# A helical minibinder against head decoration protein

The starting design is a 65-residue minibinder that lays its second and third helices against head decoration protein. Structures and binding effects alike are computational predictions, with no experimental measurement behind them.

Target sequence: MTPDQALASHRRMLAQAGSGAVLVRRYAGKGVSRAIVAEASALAKVTMYKPEQLVGGIVQGDRKAIVLVDPDAAVAPGQVALTAMLPLSNDDKLVISGREAAIQGVDDQARRIHGVLIALEIQVRG

Starting design: MREWSEREWRVYLKARRMEREFQQEDPEVVRIFWGLLAIADDDLELAERLMDEFYREWKEWRRRR

Predicted structure:
Amino acid sequence: MTPDQALASHRRMLAQAGSGAVLVRRYAGKGVSRAIVAEASALAKVTMYKPEQLVGGIVQGDRKAIVLVDPDAAVAPGQVALTAMLPLSNDDKLVISGREAAIQGVDDQARRIHGVLIALEIQVRG
Amino acid sequence: MREWSEREWRVYLKARRMEREFQQEDPEVVRIFWGLLAIADDDLELAERLMDEFYREWKEWRRRR
């Protein structure tokens, strides 16, 4: 399987699951100087964690976002490609249905083919 | 642990059979496969459809190689 095949499969399956767009948002500065410095749109499936998954730093009410890393996705005016914001950190935010959620963890390792990142798995709170 | 329905077990065992084949032929695919099943969440009908579709695509790609 090639990275392009894995990407195409994920894109198709996210569409079948009724996935929508989310924003990845990065801030810079502190206090009153804190401002959005980058945003990227990406196709994502957002689900709840199952009870057996509520271990470690995952608590009830957290959500899991499976976020497609599509280097060919269209970039809206005023935004950047998601690939330009990688790696993400807990300082970044995910905007889901117009509401900002705090990133608690980012898995950018598990969904790779030949070292190419296909999708992120992001734990969010809020 | 929660008790699984007969359908949940059938779908899970089907997925494990596919996983064994992926592990033998293309181990990197295993993580992608389980990641795709996570997209279906609790929708077993969708999960079975997605894994069948993925397995078919993977077999077609391998046959043409």
């Amino acid at each position: 399987m090639t990275p392009d095949q894995a990407l195409a499969s994920h894109r198709r399956m996210l569409a079948q699951a009724g996935s929508g767009a989310v924003l990845v948002r990065r801030y810079a500065g502190k206090g009153v100087s804190r401002a959005i410095v980058a945003e990227a749109s990406a196709l994502a499936k957002v689900t709840m964690y199952k009870p057996e998954q509520l271990v470690g730093g995952i608590v009830q009410g957290d959500r899991k976002a499976i976020v497609l890393v599509d280097p060919d996705a269209a970039v809206a005016p005023g935004q950047v490609a998601l690939t330009a914001m990688l790696p993400l950190s807990n300082d970044d935010k995910l905007v889901i249905s117009g509401r900002e959620a705090a990133i608690q963890g980012v898995d950018d390792q598990a969904r790779r083919i030949h070292g190419v990142l296909i999708a992120l798995e992001i734990q969010v709170r809020g | 642990m929660r008790e699984w329905s007969e359908r949940e077990w059938r779908v899970y065992l089907k997925a494990r059979r596919m996983e064994r084949e992926f592990q033998q032929e293309d181990p990197e695919v295993v993580r992608i496969f389980w990641g795709l099943l996570a997209i279906a969440d609790d929708d077993l009908e969708l999960a079975e459809r997605l894994m069948d579709e993925f397995y078919r695509e993977w077999k077609e790609w391998r046959r043409r190689r």

Target residues are labelled as such throughout, and all others belong to the binder. On helix 2, I32, L36 and I39 cover a surface formed by target H10, M13, L14, K45, I66, R111 and I113. E28 lies against target I113 and H114, and the G35 backbone hydrogen-bonds to target R111.

Helix 3 follows the target's N-terminal helix, from L46 on target A17 to W61 on target M1 and Q5. At one end of helix 2, loop residue D26 hydrogen-bonds to the backbone of target M1; at the other, D41 and D42 meet target T47 and K50. Each variant is compared with its parent, the best design up to that point.

## A38→E and I39→F

Predicted affinity for the target after A38→E and I39→F is greatly improved. Alanine hardly reaches target K64 and R111, whereas glutamate forms salt bridges with both, despite the like charge of target E121 nearby. Phenylalanine keeps isoleucine's contacts with target L14, K45 and I66 and extends to target H10 and M13. Charge pairing and fuller packing may both contribute. This variant becomes the parent.

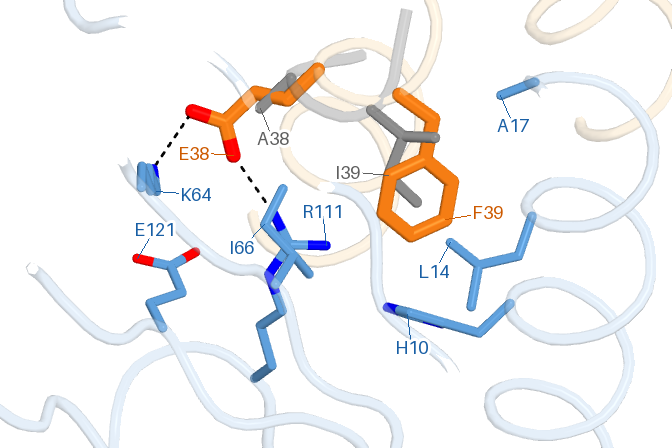
A38→E and I39→F beside target H10, L14, K64, I66 and R111, with old side chains gray, new ones orange and target residues blue. These views use one predicted model apiece and draw its polar contacts as dashes; some don't hold up in repeat predictions, and the text doesn't count them.

## R31→P and I32→L

With R31→P and I32→L, the modelled bond with the target is far weaker than in the parent. Position 31 only grazes the target before and after. Leucine at 32 trades target M1 for target R111 and I118, and G35 loses its hydrogen bond. Proline lacks the amide hydrogen that a helix needs and may distort helix 2, although its effect is not isolated. Neither substitution is kept.

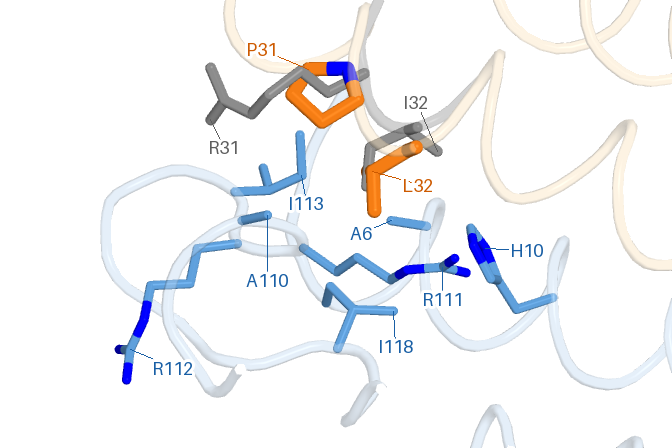
R31→P and I32→L near target H10, A110, R111, I113 and I118.

## I32→L and L50→N

Against the target, the variant with I32→L and L50→N is predicted to perform worse than the parent. Position 32 leaves target M1 and H10, keeps target I113 and picks up target R111. On helix 3, asparagine retains target M13 but gives up packing against target Q16. Two losses involving L32 suggest that isoleucine's shape fits better, but each includes a second change. The parent stands.

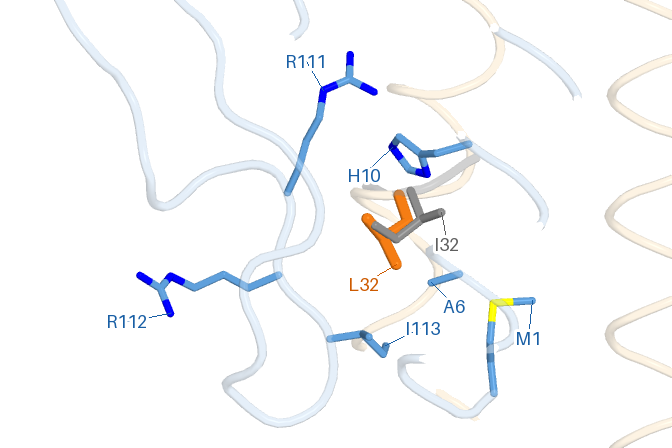
I32→L among target M1, H10, R111 and I113.

## L46→R

Computed affinity after L46→R is sharply reduced. Arginine on helix 3 touches target A17 just as leucine does, so the local contact explains little. Elsewhere, L50 leaves target Q16, and D41 exchanges target T47 and K50 for a salt bridge with target K45. The long, charged side chain may unsettle this end of the parent's interface. Leucine stays.

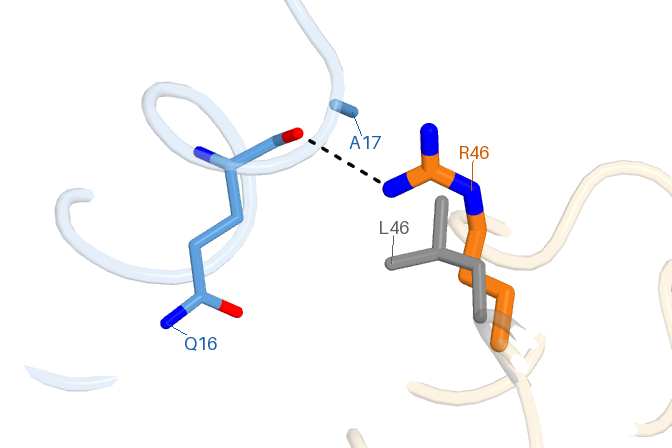
L46→R beside target Q16 and A17.

## G35→T and W58→F

In the variant carrying G35→T and W58→F, binding is expected to be weaker than in the parent. Threonine still hydrogen-bonds to target R111 and adds packing against it, while neither aromatic residue at 58 holds a steady contact. D26 loses its hydrogen bond to target M1. A branched side chain in place of glycine might shift helix 2, but the contacts establish no cause. Both changes are dropped.

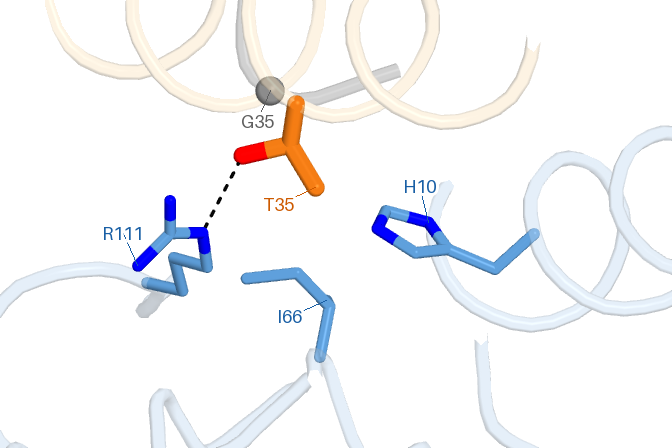
G35→T near target H10, I66 and R111.

## F39→I

The F39→I variant performs worse than the parent in the prediction. Restoring isoleucine preserves contact with target L14, K45 and I66 but surrenders target H10 and M13. This single change shows that phenylalanine is favored in this parent, probably because its ring spans more of the patch between the target's helix and strands. F39 remains in the parent.

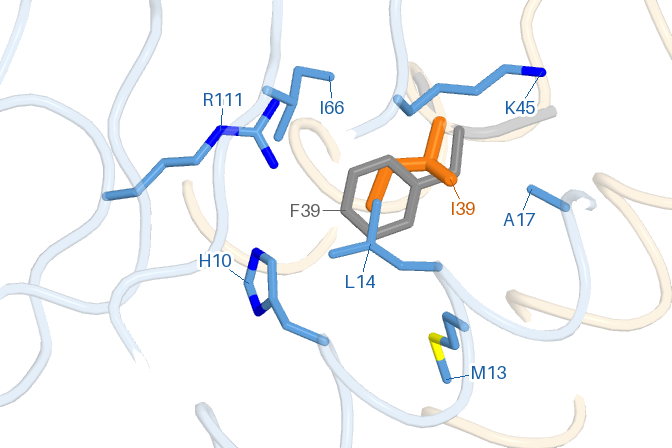
F39→I among target H10, M13, L14, K45 and I66.

## D26→Q, F39→I and L50→N

Predicted affinity after D26→Q, F39→I and L50→N is improved. The longer glutamine keeps the hydrogen bond to the backbone of target M1 and also rests against that residue. N50 stays on target M13 and replaces leucine's packing against target Q16 with a hydrogen bond, a natural pairing of amides. I39 now reaches all the residues that phenylalanine does, and R31 gains a salt bridge with target E121.

Two of these substitutions appear in earlier losses, so either their setting matters or Q26 outweighs their cost. All three pass into the new parent.

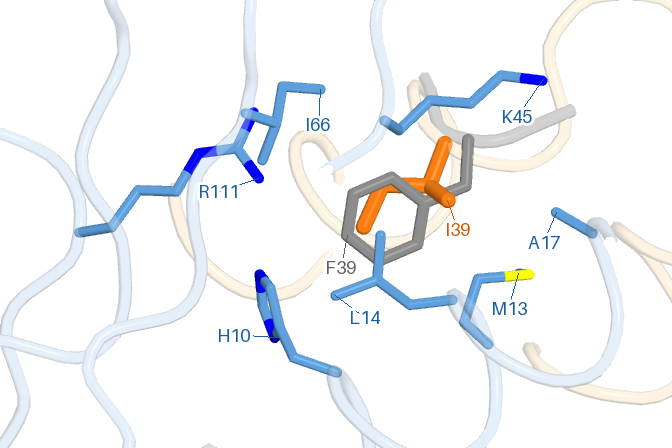
F39→I with target H10, M13, L14, K45 and I66 around it.

## L46→R with Q26, I39 and N50 present

In this L46→R variant, the modelled bond is about as strong as in the parent. Arginine keeps target A17, loses target M13 and hydrogen-bonds to the backbone of target Q16. That bond, absent from the earlier arginine variant, may offset the lost packing. The cost of a substitution evidently can depend on its neighbors. The parent is retained.

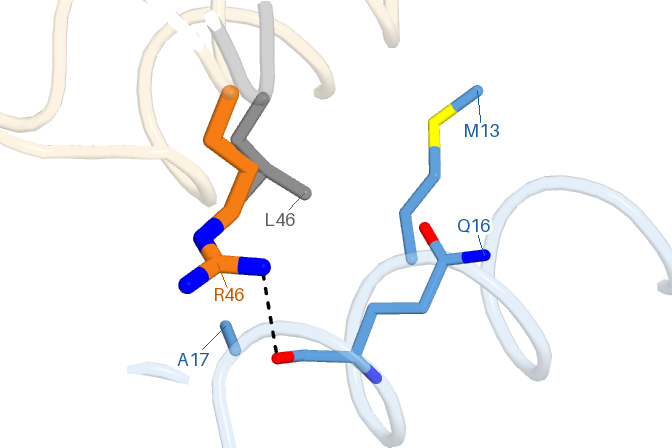
L46→R beside target M13, Q16 and A17.

## L46→M

The L46→M variant is predicted to perform on par with the parent. Methionine lies against target Q16 and A17 without leucine's contact with target M13, and R49 gains a hydrogen bond to target Q16. A flexible nonpolar chain seems an adequate replacement at this edge, but it is not adopted.

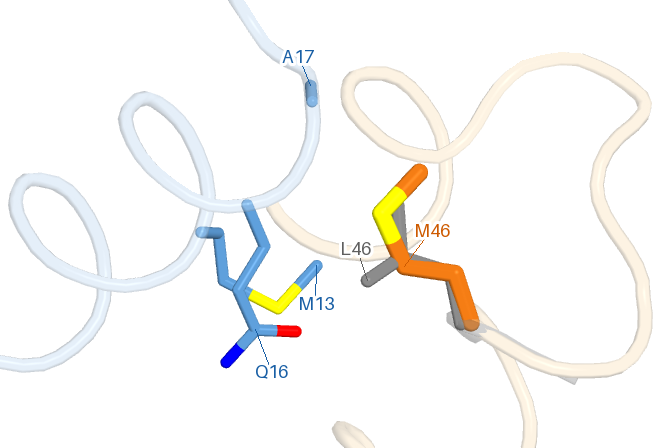
L46→M beside target M13, Q16 and A17.

## L36→I

Computed affinity after L36→I is essentially unchanged. In the middle of the interface, isoleucine holds target H10 and M13 but no longer reaches target S9, which gains a hydrogen bond from E57. Either isomer appears to supply enough nonpolar surface. Leucine is kept.

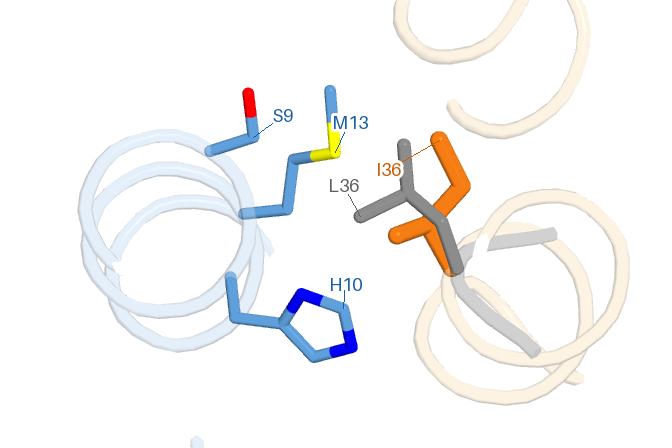
L36→I facing target S9, H10 and M13.

## L36→V, L46→Q and W61→F

With L36→V, L46→Q and W61→F, binding is expected to be about as strong as in the parent. The smaller valine retains only target M13, and glutamine merely brushes target Q16. Phenylalanine keeps tryptophan's contacts with target M1 and Q5 and adds target T2. These positions may be tolerant, or gains and losses may cancel. The parent is unchanged.

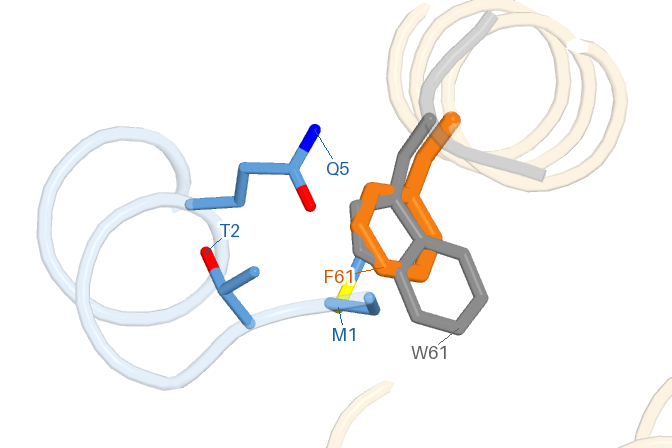
W61→F next to target M1, T2 and Q5.

## V29→L, L36→H and E38→L

The variant combining V29→L, L36→H and E38→L is predicted to perform far worse than the parent. L29 makes fuller contact with target M1 and I113, and H36 keeps leucine's partners while hydrogen-bonding to target S9. L38 touches target K64 and I66 but cannot form glutamate's salt bridges. Their loss is a plausible cause, as is placing polar histidine against target M13. None of the three is kept.

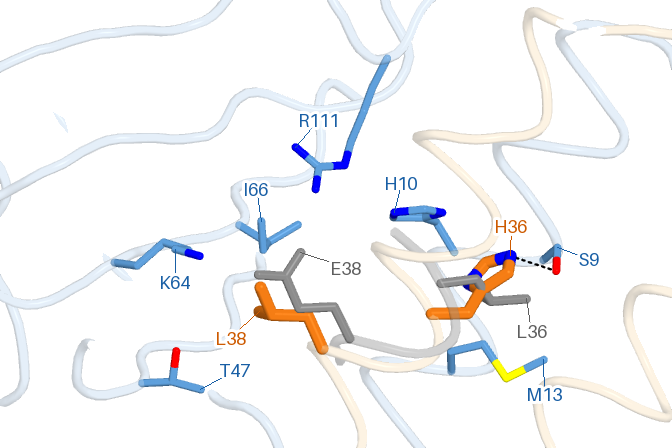
L36→H and E38→L near target S9, M13, K64, I66 and R111.

## E38→D and F54→Y

Predicted affinity after E38→D and F54→Y is greatly reduced. Aspartate still pairs with target K64 and R111, and tyrosine still meets target M1 and S9, so these contacts do not explain the loss. The shorter acid may pull the binder out of position, or the added hydroxyl may be costly to bury. Either could fit the departure of A40 and L46 from target M13. The parent stands.

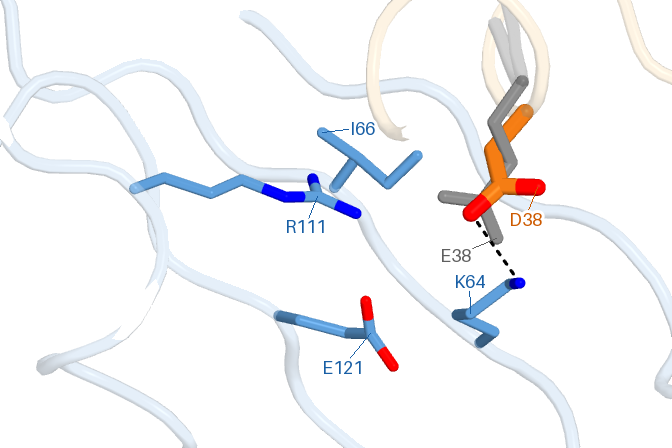
E38→D among target K64, I66, R111 and E121.

## E28→T, I39→W and W61→T

In the variant with E28→T, I39→W and W61→T, the computed bond is far weaker than in the parent. No reliable bound arrangement emerges, so the new contacts are unknown. Tryptophan may be too large for the patch around target L14 and I66, while the threonines may forfeit contacts with target H114 and M1. All three are discarded.

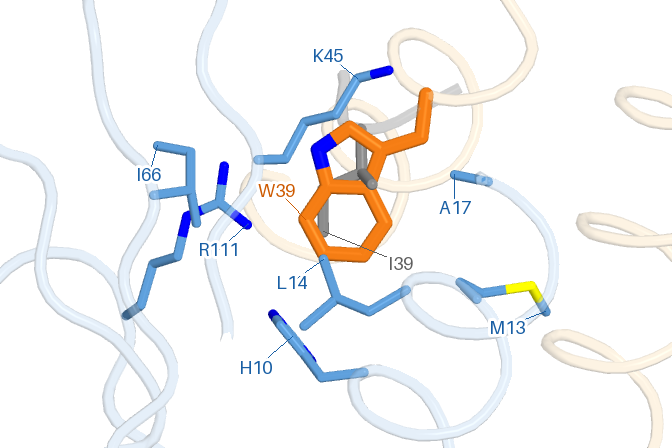
I39→W with target H10, M13, L14, K45 and I66.

## E28→P

Against the target, the E28→P variant is predicted to perform better than the parent. Proline gives up glutamate's packing against target I113 and H114 and its hydrogen bond to the latter's backbone, and only skims target R112. However, Q26 now hydrogen-bonds to target H114, and I32 gains target R112.

Position 28 lies at the start of helix 2, where proline is more easily accommodated than at 31. It may stiffen the first turn and position its neighbors. This variant becomes the parent.

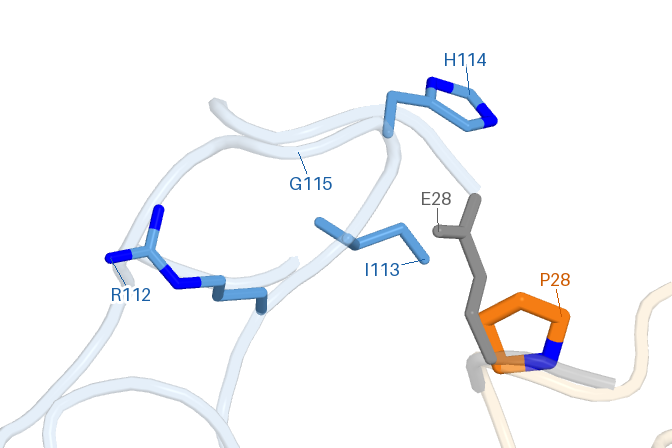
E28→P beside target R112, I113, H114 and G115.

## D41→S

Modelled affinity after D41→S is reduced. Both loop residues make only glancing contact with target K45 and T47, and serine no longer approaches target K50. Aspartate may offer a longer-range attraction to the two lysines even without a steady salt bridge. D41 is retained.

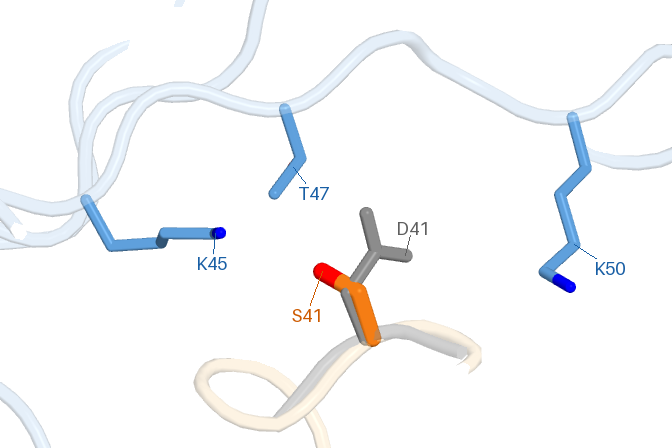
D41→S near target K45, T47 and K50.

## What the target wants from a binder

The best design is the E28→P variant, which also carries D26→Q, A38→E and L50→N. It is predicted to bind far better than the starting design, with a confidently modelled interface.

Final design: MREWSEREWRVYLKARRMEREFQQEQPPVVRIFWGLLEIADDDLELAERNMDEFYREWKEWRRRR

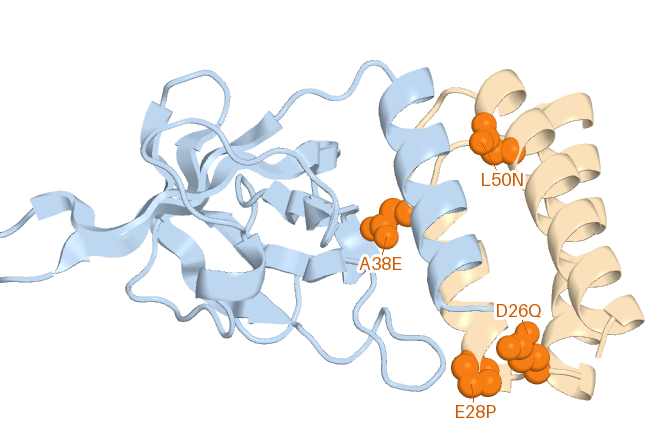
The final complex, with the target pale blue, the binder pale orange and side chains that differ from the start as orange spheres.

The predictions favor a nonpolar center, with L36 and I39 over target H10, M13, L14 and I66, and isoleucine at 32 against the loop around target R111. Position 36 accepts similar aliphatic residues, while 39 suits isoleucine or phenylalanine according to context. Aromatic F54, W58 and W61 gather around target M1.

Around that center, they favor complementary polar groups: glutamate at 38 for target K64 and R111, R31 for target E121, E53 and E57 for target R12, and aspartate at 41 near target K45 and K50. Amides at 26 and 50 supply hydrogen bonds, and proline suits the start of helix 2. At 46, no replacement tested improves on leucine.

The predictions argue against serine at 41 and show arginine at 46 to be risky. Proline at 31, leucine at 32, threonine at 35, a shorter or uncharged residue at 38 and tryptophan at 39 are also best avoided, although each appears only alongside other substitutions that may share the blame.